# Swapping side chains in a minibinder for a STAS-like protein

The target is a STAS-like domain-containing protein from Vibrionaceae.

Target sequence: MSKEIKLSSHMKFAHARYRKDGGDNSAEAFREDVLLPALKKNSTVTLDMTSDFGFPMSFSEELFGGIIRRGDLSAEELLTQLNVVSDDPFESDLIIRLIKRAKS

Starting binder: EEEEEEEEFDFDDDDDDEFFSSSELKELKREYKPVIKKFQKLYSKLLDNKNDAALKYLDLKEEIITKYFKKQYKKLEKKAQ

In silico complex, binder last:
Amino acid sequence: MSKEIKLSSHMKFAHARYRKDGGDNSAEAFREDVLLPALKKNSTVTLDMTSDFGFPMSFSEELFGGIIRRGDLSAEELLTQLNVVSDDPFESDLIIRLIKRAKS
Amino acid sequence: EEEEEEEEFDFDDDDDDEFFSSSELKELKREYKPVIKKFQKLYSKLLDNKNDAALKYLDLKEEIITKYFKKQYKKLEKKAQ
Repeated sequence: MSKEIKLSSHMKFAHARYRKDGGDNSAEAFREDVLLPALKKNSTVTLDMTSDFGFPMSFSEELFGGIIRRGDLSAEELLTQLNVVSDDPFESDLIIRLIKRAKS
Repeated sequence: EEEEEEEEFDFDDDDDDEFFSSSELKELKREYKPVIKKFQKLYSKLLDNKNDAALKYLDLKEEIITKYFKKQYKKLEKKAQ
């Protein structure tokens, strides 16, 4: 089973790590409400990070690093299930490298 | 001391002040995205070097800048409503 998610469909301006700062535009909100539930229900999730504004590295680090730090998935499990795509391959490659280096 | 005039004055189309707010939002997007991409490149280099202190410093700098752009975005979004 696989699912496709476009991150920019869930927020107009990604800018914050935590709900208290960005509400629904935060990495925490997207991680907890959208991405993790999809990863639990599907073998593979394709996450499209193409956007008009881009995603700050602090946002991306909290989104993906937060999964690993919280113990929801290991980096290896996340890399197996998650396929990150973007109209800028540098961005998607960087996210993969970020996940590989995340340690708690 | 000569200024280049890059735009002709199209005052006939300026009846709609709300249109200027939309143009300002487009300009904000064009200003912000290259900044985000620059931070991505810097982050990439620091990941290669395993420099955790520099990565933390870069993260803090990015957060200050994104907070500034968030404030500008909120002003323009409200104006465009």

All structures here are computed, so every effect on binding is a prediction, not a measurement.

## Candidate 1

Phe39, in the binder's first helix, grazes target Met57. What does Phe39→Arg do?

Result: The swap is predicted to be strongly deleterious, and the starting design stays. No reliable complex emerges. So faint a contact hardly explains this; perhaps Phe39 supports the binder's own fold.

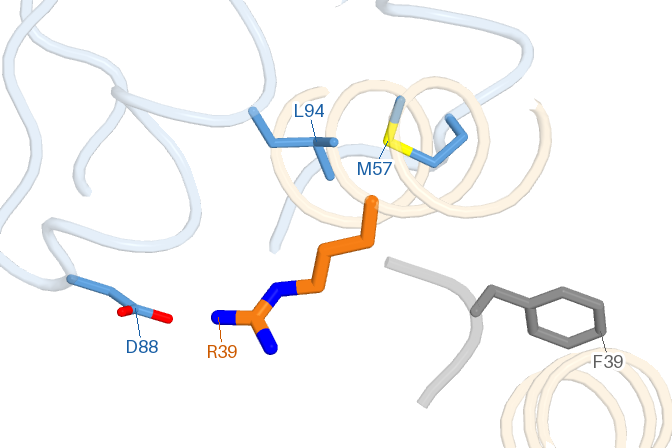
Phe39→Arg, overlaid on the earlier pose near target Met57, Asp88 and Leu94, with the old side chain gray, the new orange and target residues blue. Here and below, any dashes link polar atoms that lie close in one sampled model; the discussion ignores those that don't recur across predictions.

## Candidate 2

In the first helix, Lys33 contacts target Ser51 and Phe53, Gln40 meets target Met57, Glu91 and Leu94, and Ser44 meets target Phe90 and Arg97. How does Lys33→Arg/Gln40→Lys/Ser44→Asp fare?

Result: Predicted to be beneficial, this becomes the best design so far. Arg33 adds a hydrogen bond to the target's Asp52 backbone. Lys40 forms salt bridges with target Asp88 and Glu91, replacing those from binder Lys37, and Asp44 pairs with target Arg97. Complementary charges probably help, though no swap can be credited individually.

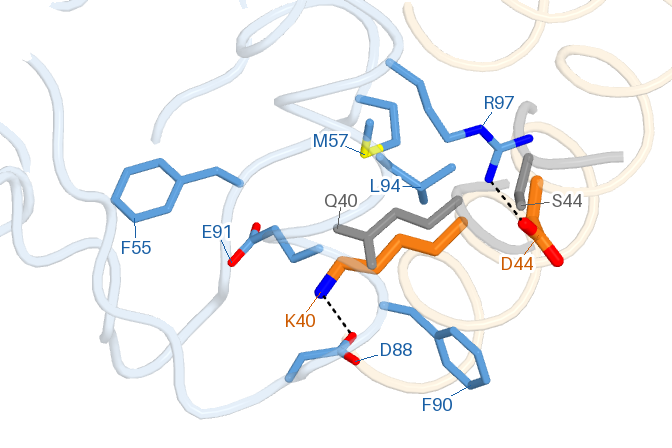
Gln40→Lys/Ser44→Asp with target Asp88, Glu91 and Arg97.

## Candidate 3

In the second helix, Glu63 pairs with target Arg17, and Lys70 lies against target Phe13 and His15. What follows from Glu63→Ala/Lys70→Arg?

Result: The pair is predicted to be neutral and is not kept. Ala63 loses the salt bridge, while Arg70 hydrogen-bonds to target His15. The changes may cancel, or both may matter little.

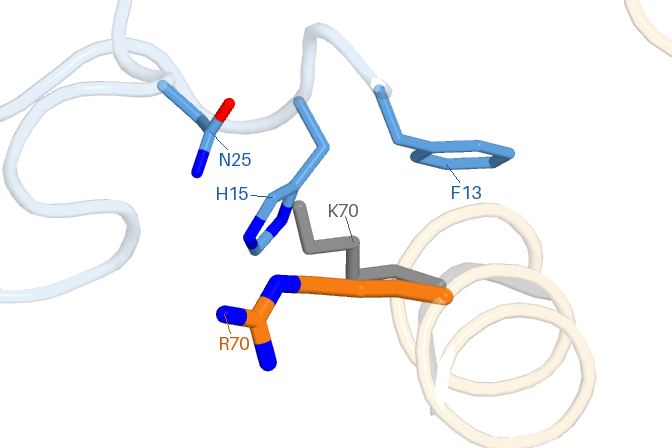
Lys70→Arg with target Phe13 and His15.

## Candidate 4

Binder Asp52 pairs with target Arg101. Binder Glu62 rests against target Pro56 and Met57, hydrogen-bonding to the Met57 and Ser58 backbone and to Ser58's side chain. What about Asp52→Tyr/Glu62→Gln?

Result: The prediction is strongly deleterious, so both are dropped. Tyr52 only brushes target Arg101, and Gln62 loses the bonds to target Ser58. Either loss could be responsible.

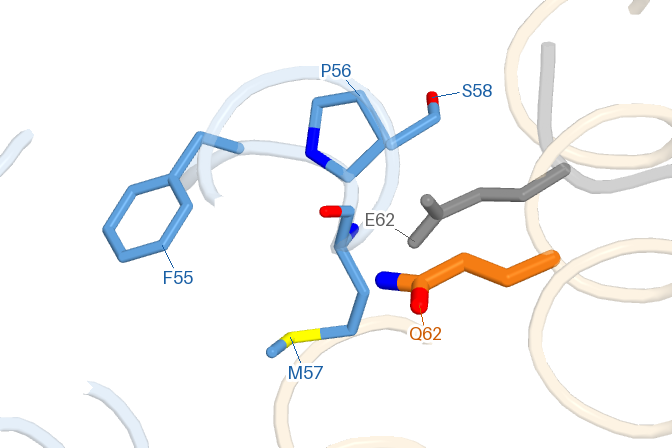
Glu62→Gln with target Pro56, Met57 and Ser58.

## Candidate 5

Leu47 lies against target Arg97, Leu98 and Arg101, Leu55 skims that Arg101, and Glu62 bonds to target Met57 and Ser58. How does Leu47→Phe/Leu55→Val/Glu62→Arg compare?

Result: This candidate is predicted to be strongly deleterious and is discarded. Its placement is too uncertain to read contacts from. Arginine cannot accept hydrogen bonds as glutamate does, a plausible but unisolated cause.

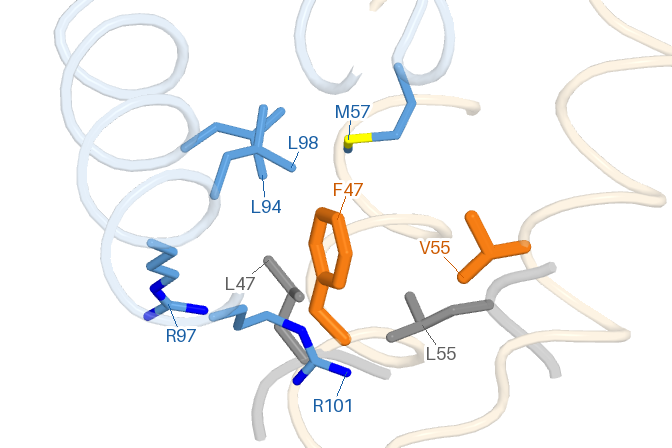
Leu47→Phe/Leu55→Val near target Arg97, Leu98 and Arg101.

## Candidate 6

Arg33 hydrogen-bonds to the backbone of target Ser51 and Asp52 and leans on Phe53. What does the reversal Arg33→Lys do?

Result: It is predicted to be neutral, and arginine stays. Lys33 only grazes target Asp52 and Phe53, so those bonds seem dispensable. Candidate 2's gain therefore probably owes more to positions 40 and 44.

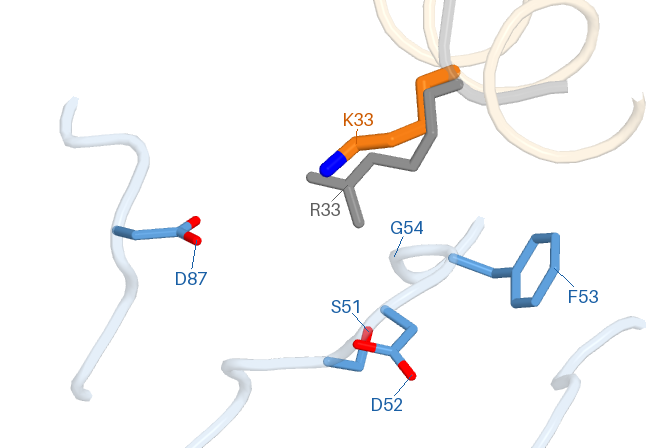
Arg33→Lys with target Ser51, Asp52 and Phe53.

## Candidate 7

Ile36, in the first helix, touches target Pro56. Does Ile36→Leu matter?

Result: The swap is predicted to be beneficial and joins the best design so far. Leu36 covers target Gly54, Phe55 and Pro56. Leucine branches farther from the backbone than isoleucine, which probably fits this loop more closely.

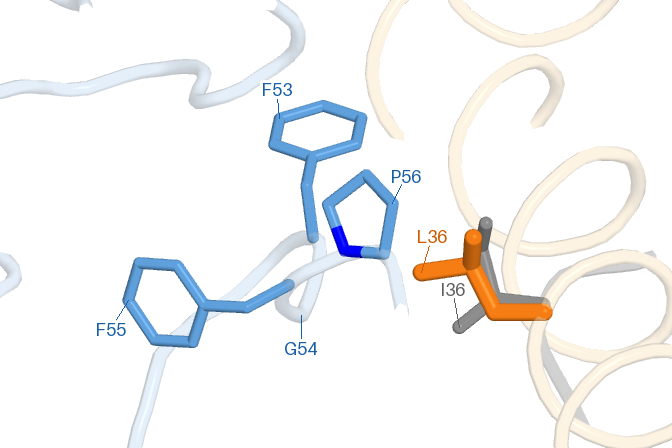
Ile36→Leu with target Gly54, Phe55 and Pro56.

## Candidate 8

Leu25 skims target Phe53, Arg33 bonds to the backbone just before it, and binder Asp52 pairs with target Arg101. What comes of Leu25→Val/Arg33→Tyr/Asp52→Tyr?

Result: Together they are predicted to be strongly deleterious, and none is kept. Val25 still skims target Phe53, Tyr33 turns to target Gly54 and Asp88, and Tyr52 makes no lasting contact. Sharing Asp52→Tyr with candidate 4 makes that swap a suspect, without proving it.

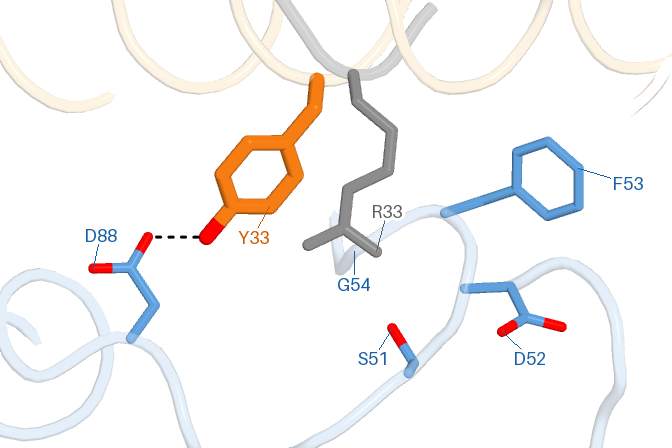
Arg33→Tyr with target Asp52, Gly54 and Asp88.

## Candidate 9

Asp44 pairs with target Arg97 and sits by target Phe90 and Asp93, while Phe69 brushes target Phe13. What is the effect of Asp44→Ile/Phe69→Tyr?

Result: A deleterious effect is predicted, and the pair is dropped. Ile44 touches target Leu94 and Arg97 but cannot form a salt bridge, and binder Leu47 loses contacts. Tyr69 remains marginal, so position 44 is the likelier cause.

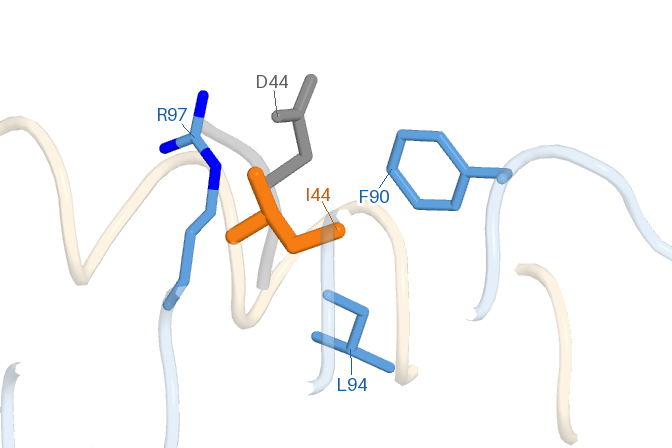
Asp44→Ile with target Phe90, Leu94 and Arg97.

## Candidate 10

Leu55 now rests against target Arg101, and Glu62 bonds to target Met57 and Ser58. How does Leu55→Ile/Glu62→Ala fare?

Result: The combination is predicted to be strongly deleterious and is set aside. Neither new residue holds a contact, and binder Glu63 loses its salt bridge to target Arg17. Removing Glu62's hydrogen bonds probably loosens the second helix.

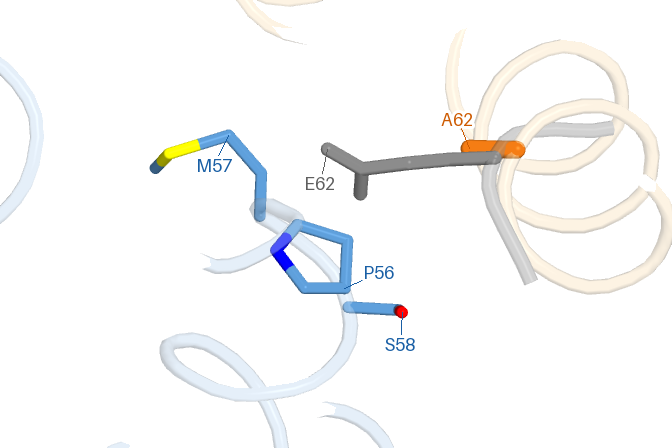
Glu62→Ala with target Pro56, Met57 and Ser58.

## Candidate 11

Leu47, late in the first helix, meets target Arg97 and Leu98. What does Leu47→Met change?

Result: The predicted effect is neutral, so leucine remains. Met47 also reaches target Leu94 and Arg101, while binder Lys41 leaves target Phe90. Either nonpolar side chain appears adequate here.

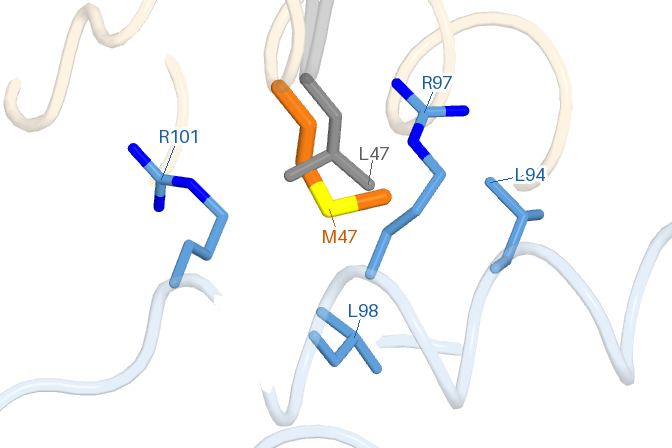
Leu47→Met with target Leu94, Arg97, Leu98 and Arg101.

## Candidate 12

Lys29 lies against target Asp52 and Phe53, Tyr32 against target Phe13 and Phe53, and Glu62 against target Pro56 to Ser58. What about Lys29→Asn/Tyr32→Phe/Glu62→Trp?

Result: These swaps are predicted to be strongly deleterious and are not retained. The model finds no dependable arrangement. Bulky tryptophan may be unable to replace Glu62's hydrogen bonds, though the other swaps could contribute.

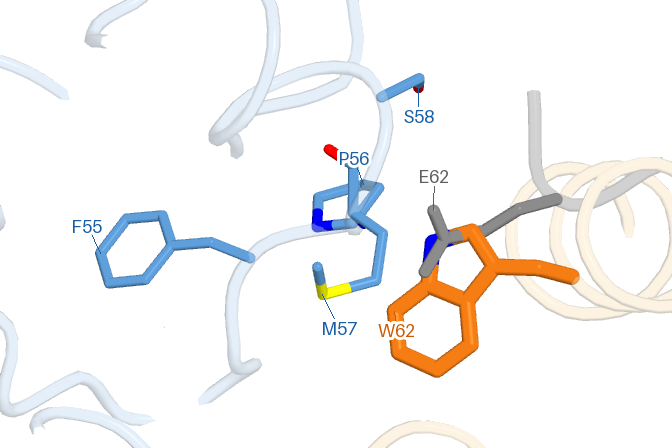
Glu62→Trp near target Pro56, Met57 and Ser58.

## Candidate 13

Asn49 has no stable contact with the target, and Glu63 pairs with target Arg17. What follows from Asn49→Ala/Glu63→Gln?

Result: The pair is predicted to be beneficial, giving a new best design so far. Ala49 makes no lasting contact, Gln63 rests against target Arg17, and binder Thr66 gains a hydrogen bond to the target's His15 backbone. The second helix may seat better, or alanine may stabilize the first; the contacts cannot decide.

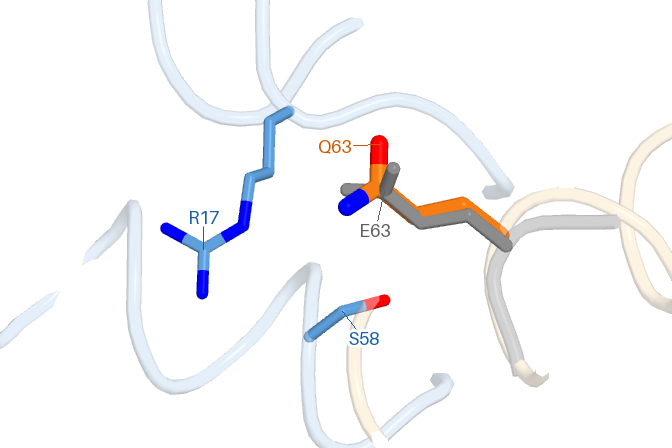
Glu63→Gln with target Arg17 and Ser58.

## Candidate 14

Lys29 touches target Asp52 and Phe53. How does Lys29→Arg compare?

Result: It is predicted to be neutral, and lysine stays. Arg29 has the same partners, suggesting that either long, positive side chain serves.

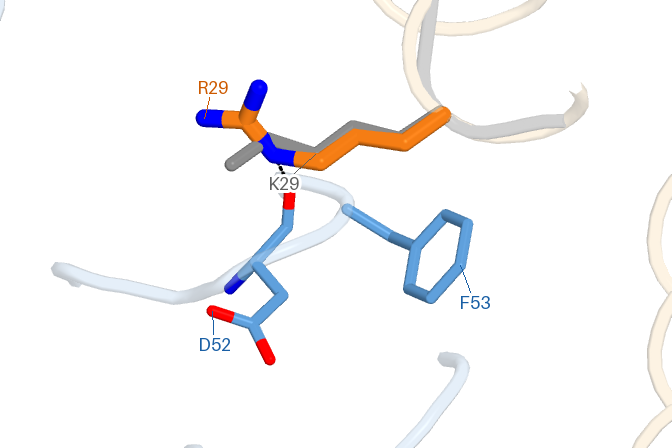
Lys29→Arg with target Asp52 and Phe53.

## Candidate 15

Leu28 touches target Phe53, binder Asp52 pairs with target Arg101, and Glu62 bonds to target Met57 and Ser58. What does Leu28→Met/Asp52→Glu/Glu62→Phe do?

Result: The trio is predicted to be strongly deleterious and is discarded. No trustworthy complex results. The first two swaps are conservative, so suspicion falls mainly on phenylalanine, which cannot supply Glu62's hydrogen bonds.

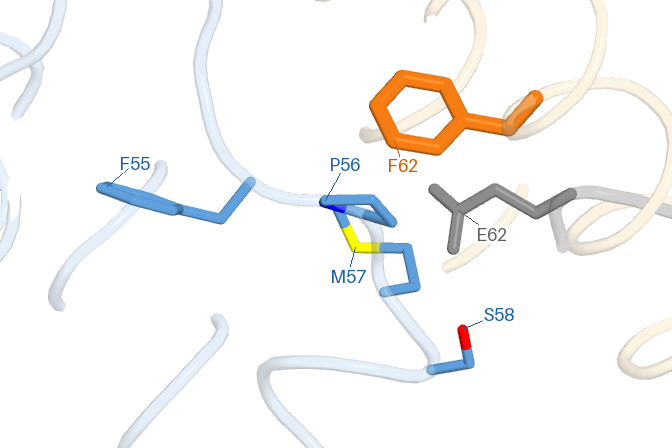
Glu62→Phe near target Pro56, Met57 and Ser58.

## Candidate 16

Phe11, in a binder loop, makes no lasting target contact. Tyr32 meets target Phe13 and Phe53, and Lys41 grazes target Phe90. What comes of Phe11→Val/Tyr32→Phe/Lys41→Leu?

Result: The outcome is predicted to be neutral, and nothing is carried forward. Val11 stays clear, Leu41 settles against target Phe90, and Phe32 keeps both aromatic partners. Tyr32's hydroxyl seems unnecessary, making Tyr32→Phe an unlikely culprit in candidate 12.

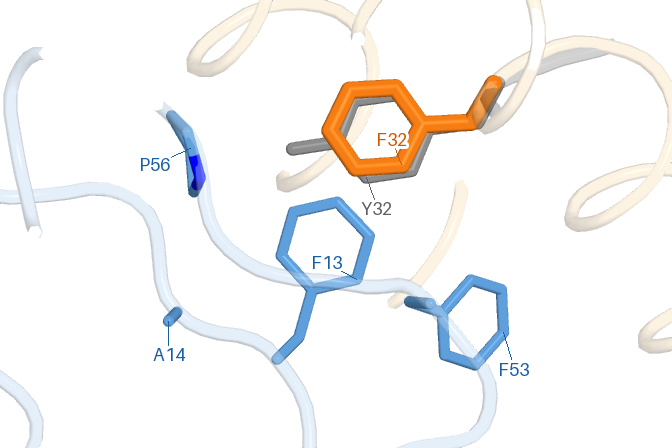
Tyr32→Phe with target Phe13 and Phe53.

## Candidate 17

Tyr32 sits against target Phe13 and Phe53. What is the effect of Tyr32→Ser?

Result: This swap is predicted to be strongly deleterious, so tyrosine stays. Ser32 hydrogen-bonds to the target's Phe53 backbone but loses the packing against both rings. With phenylalanine tolerated, the ring is probably what counts.

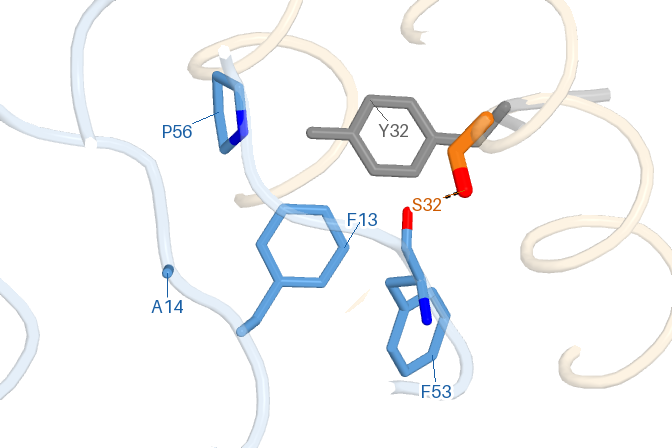
Tyr32→Ser with target Phe13 and Phe53.

## What the predictions favor

The best design overall is candidate 13, which carries Lys33→Arg/Ile36→Leu/Gln40→Lys/Ser44→Asp/Asn49→Ala/Glu63→Gln. Its modeled interface is confident, and it is predicted to be far better than the starting design.

Final binder: EEEEEEEEFDFDDDDDDEFFSSSELKELKREYRPVLKKFKKLYDKLLDAKNDAALKYLDLKEQIITKYFKKQYKKLEKKAQ

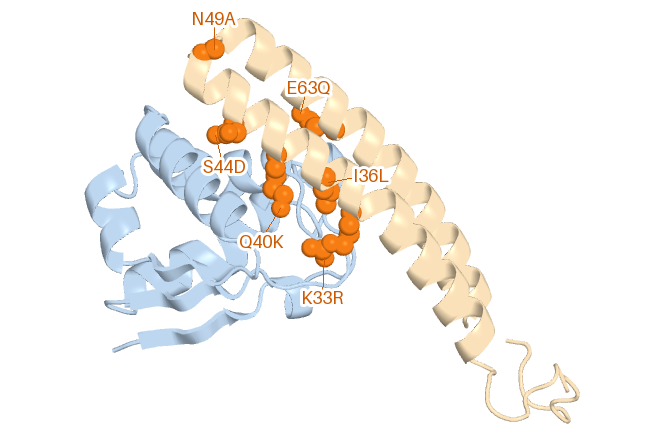
The final complex, with the target pale blue, the binder pale orange and side chains that differ from the start as orange spheres.

On the target's loops, the predictions favor an aromatic ring at binder position 32 against Phe13 and Phe53, and leucine at 36 over Gly54 to Pro56. They also favor glutamate at 62, whose carboxylate suits the backbone NH groups of target Met57 and Ser58. Every candidate replacing it is predicted to be strongly deleterious, although each carries other swaps too.

Along the target's helix from Phe90 to Arg101, the favored pattern matches charges, on evidence from combined swaps: binder Lys40 near target Asp88 and Glu91, binder Asp44 at target Arg97, and binder Asp52 at target Arg101. Leucine or methionine at 47 covers target Leu98. Positions 29 and 33 accept lysine or arginine, and 63 need not be charged.

The predictions argue against a small polar residue at 32, arginine in place of Phe39, and, less conclusively, giving up the acidic side chains at 44, 52 and especially 62.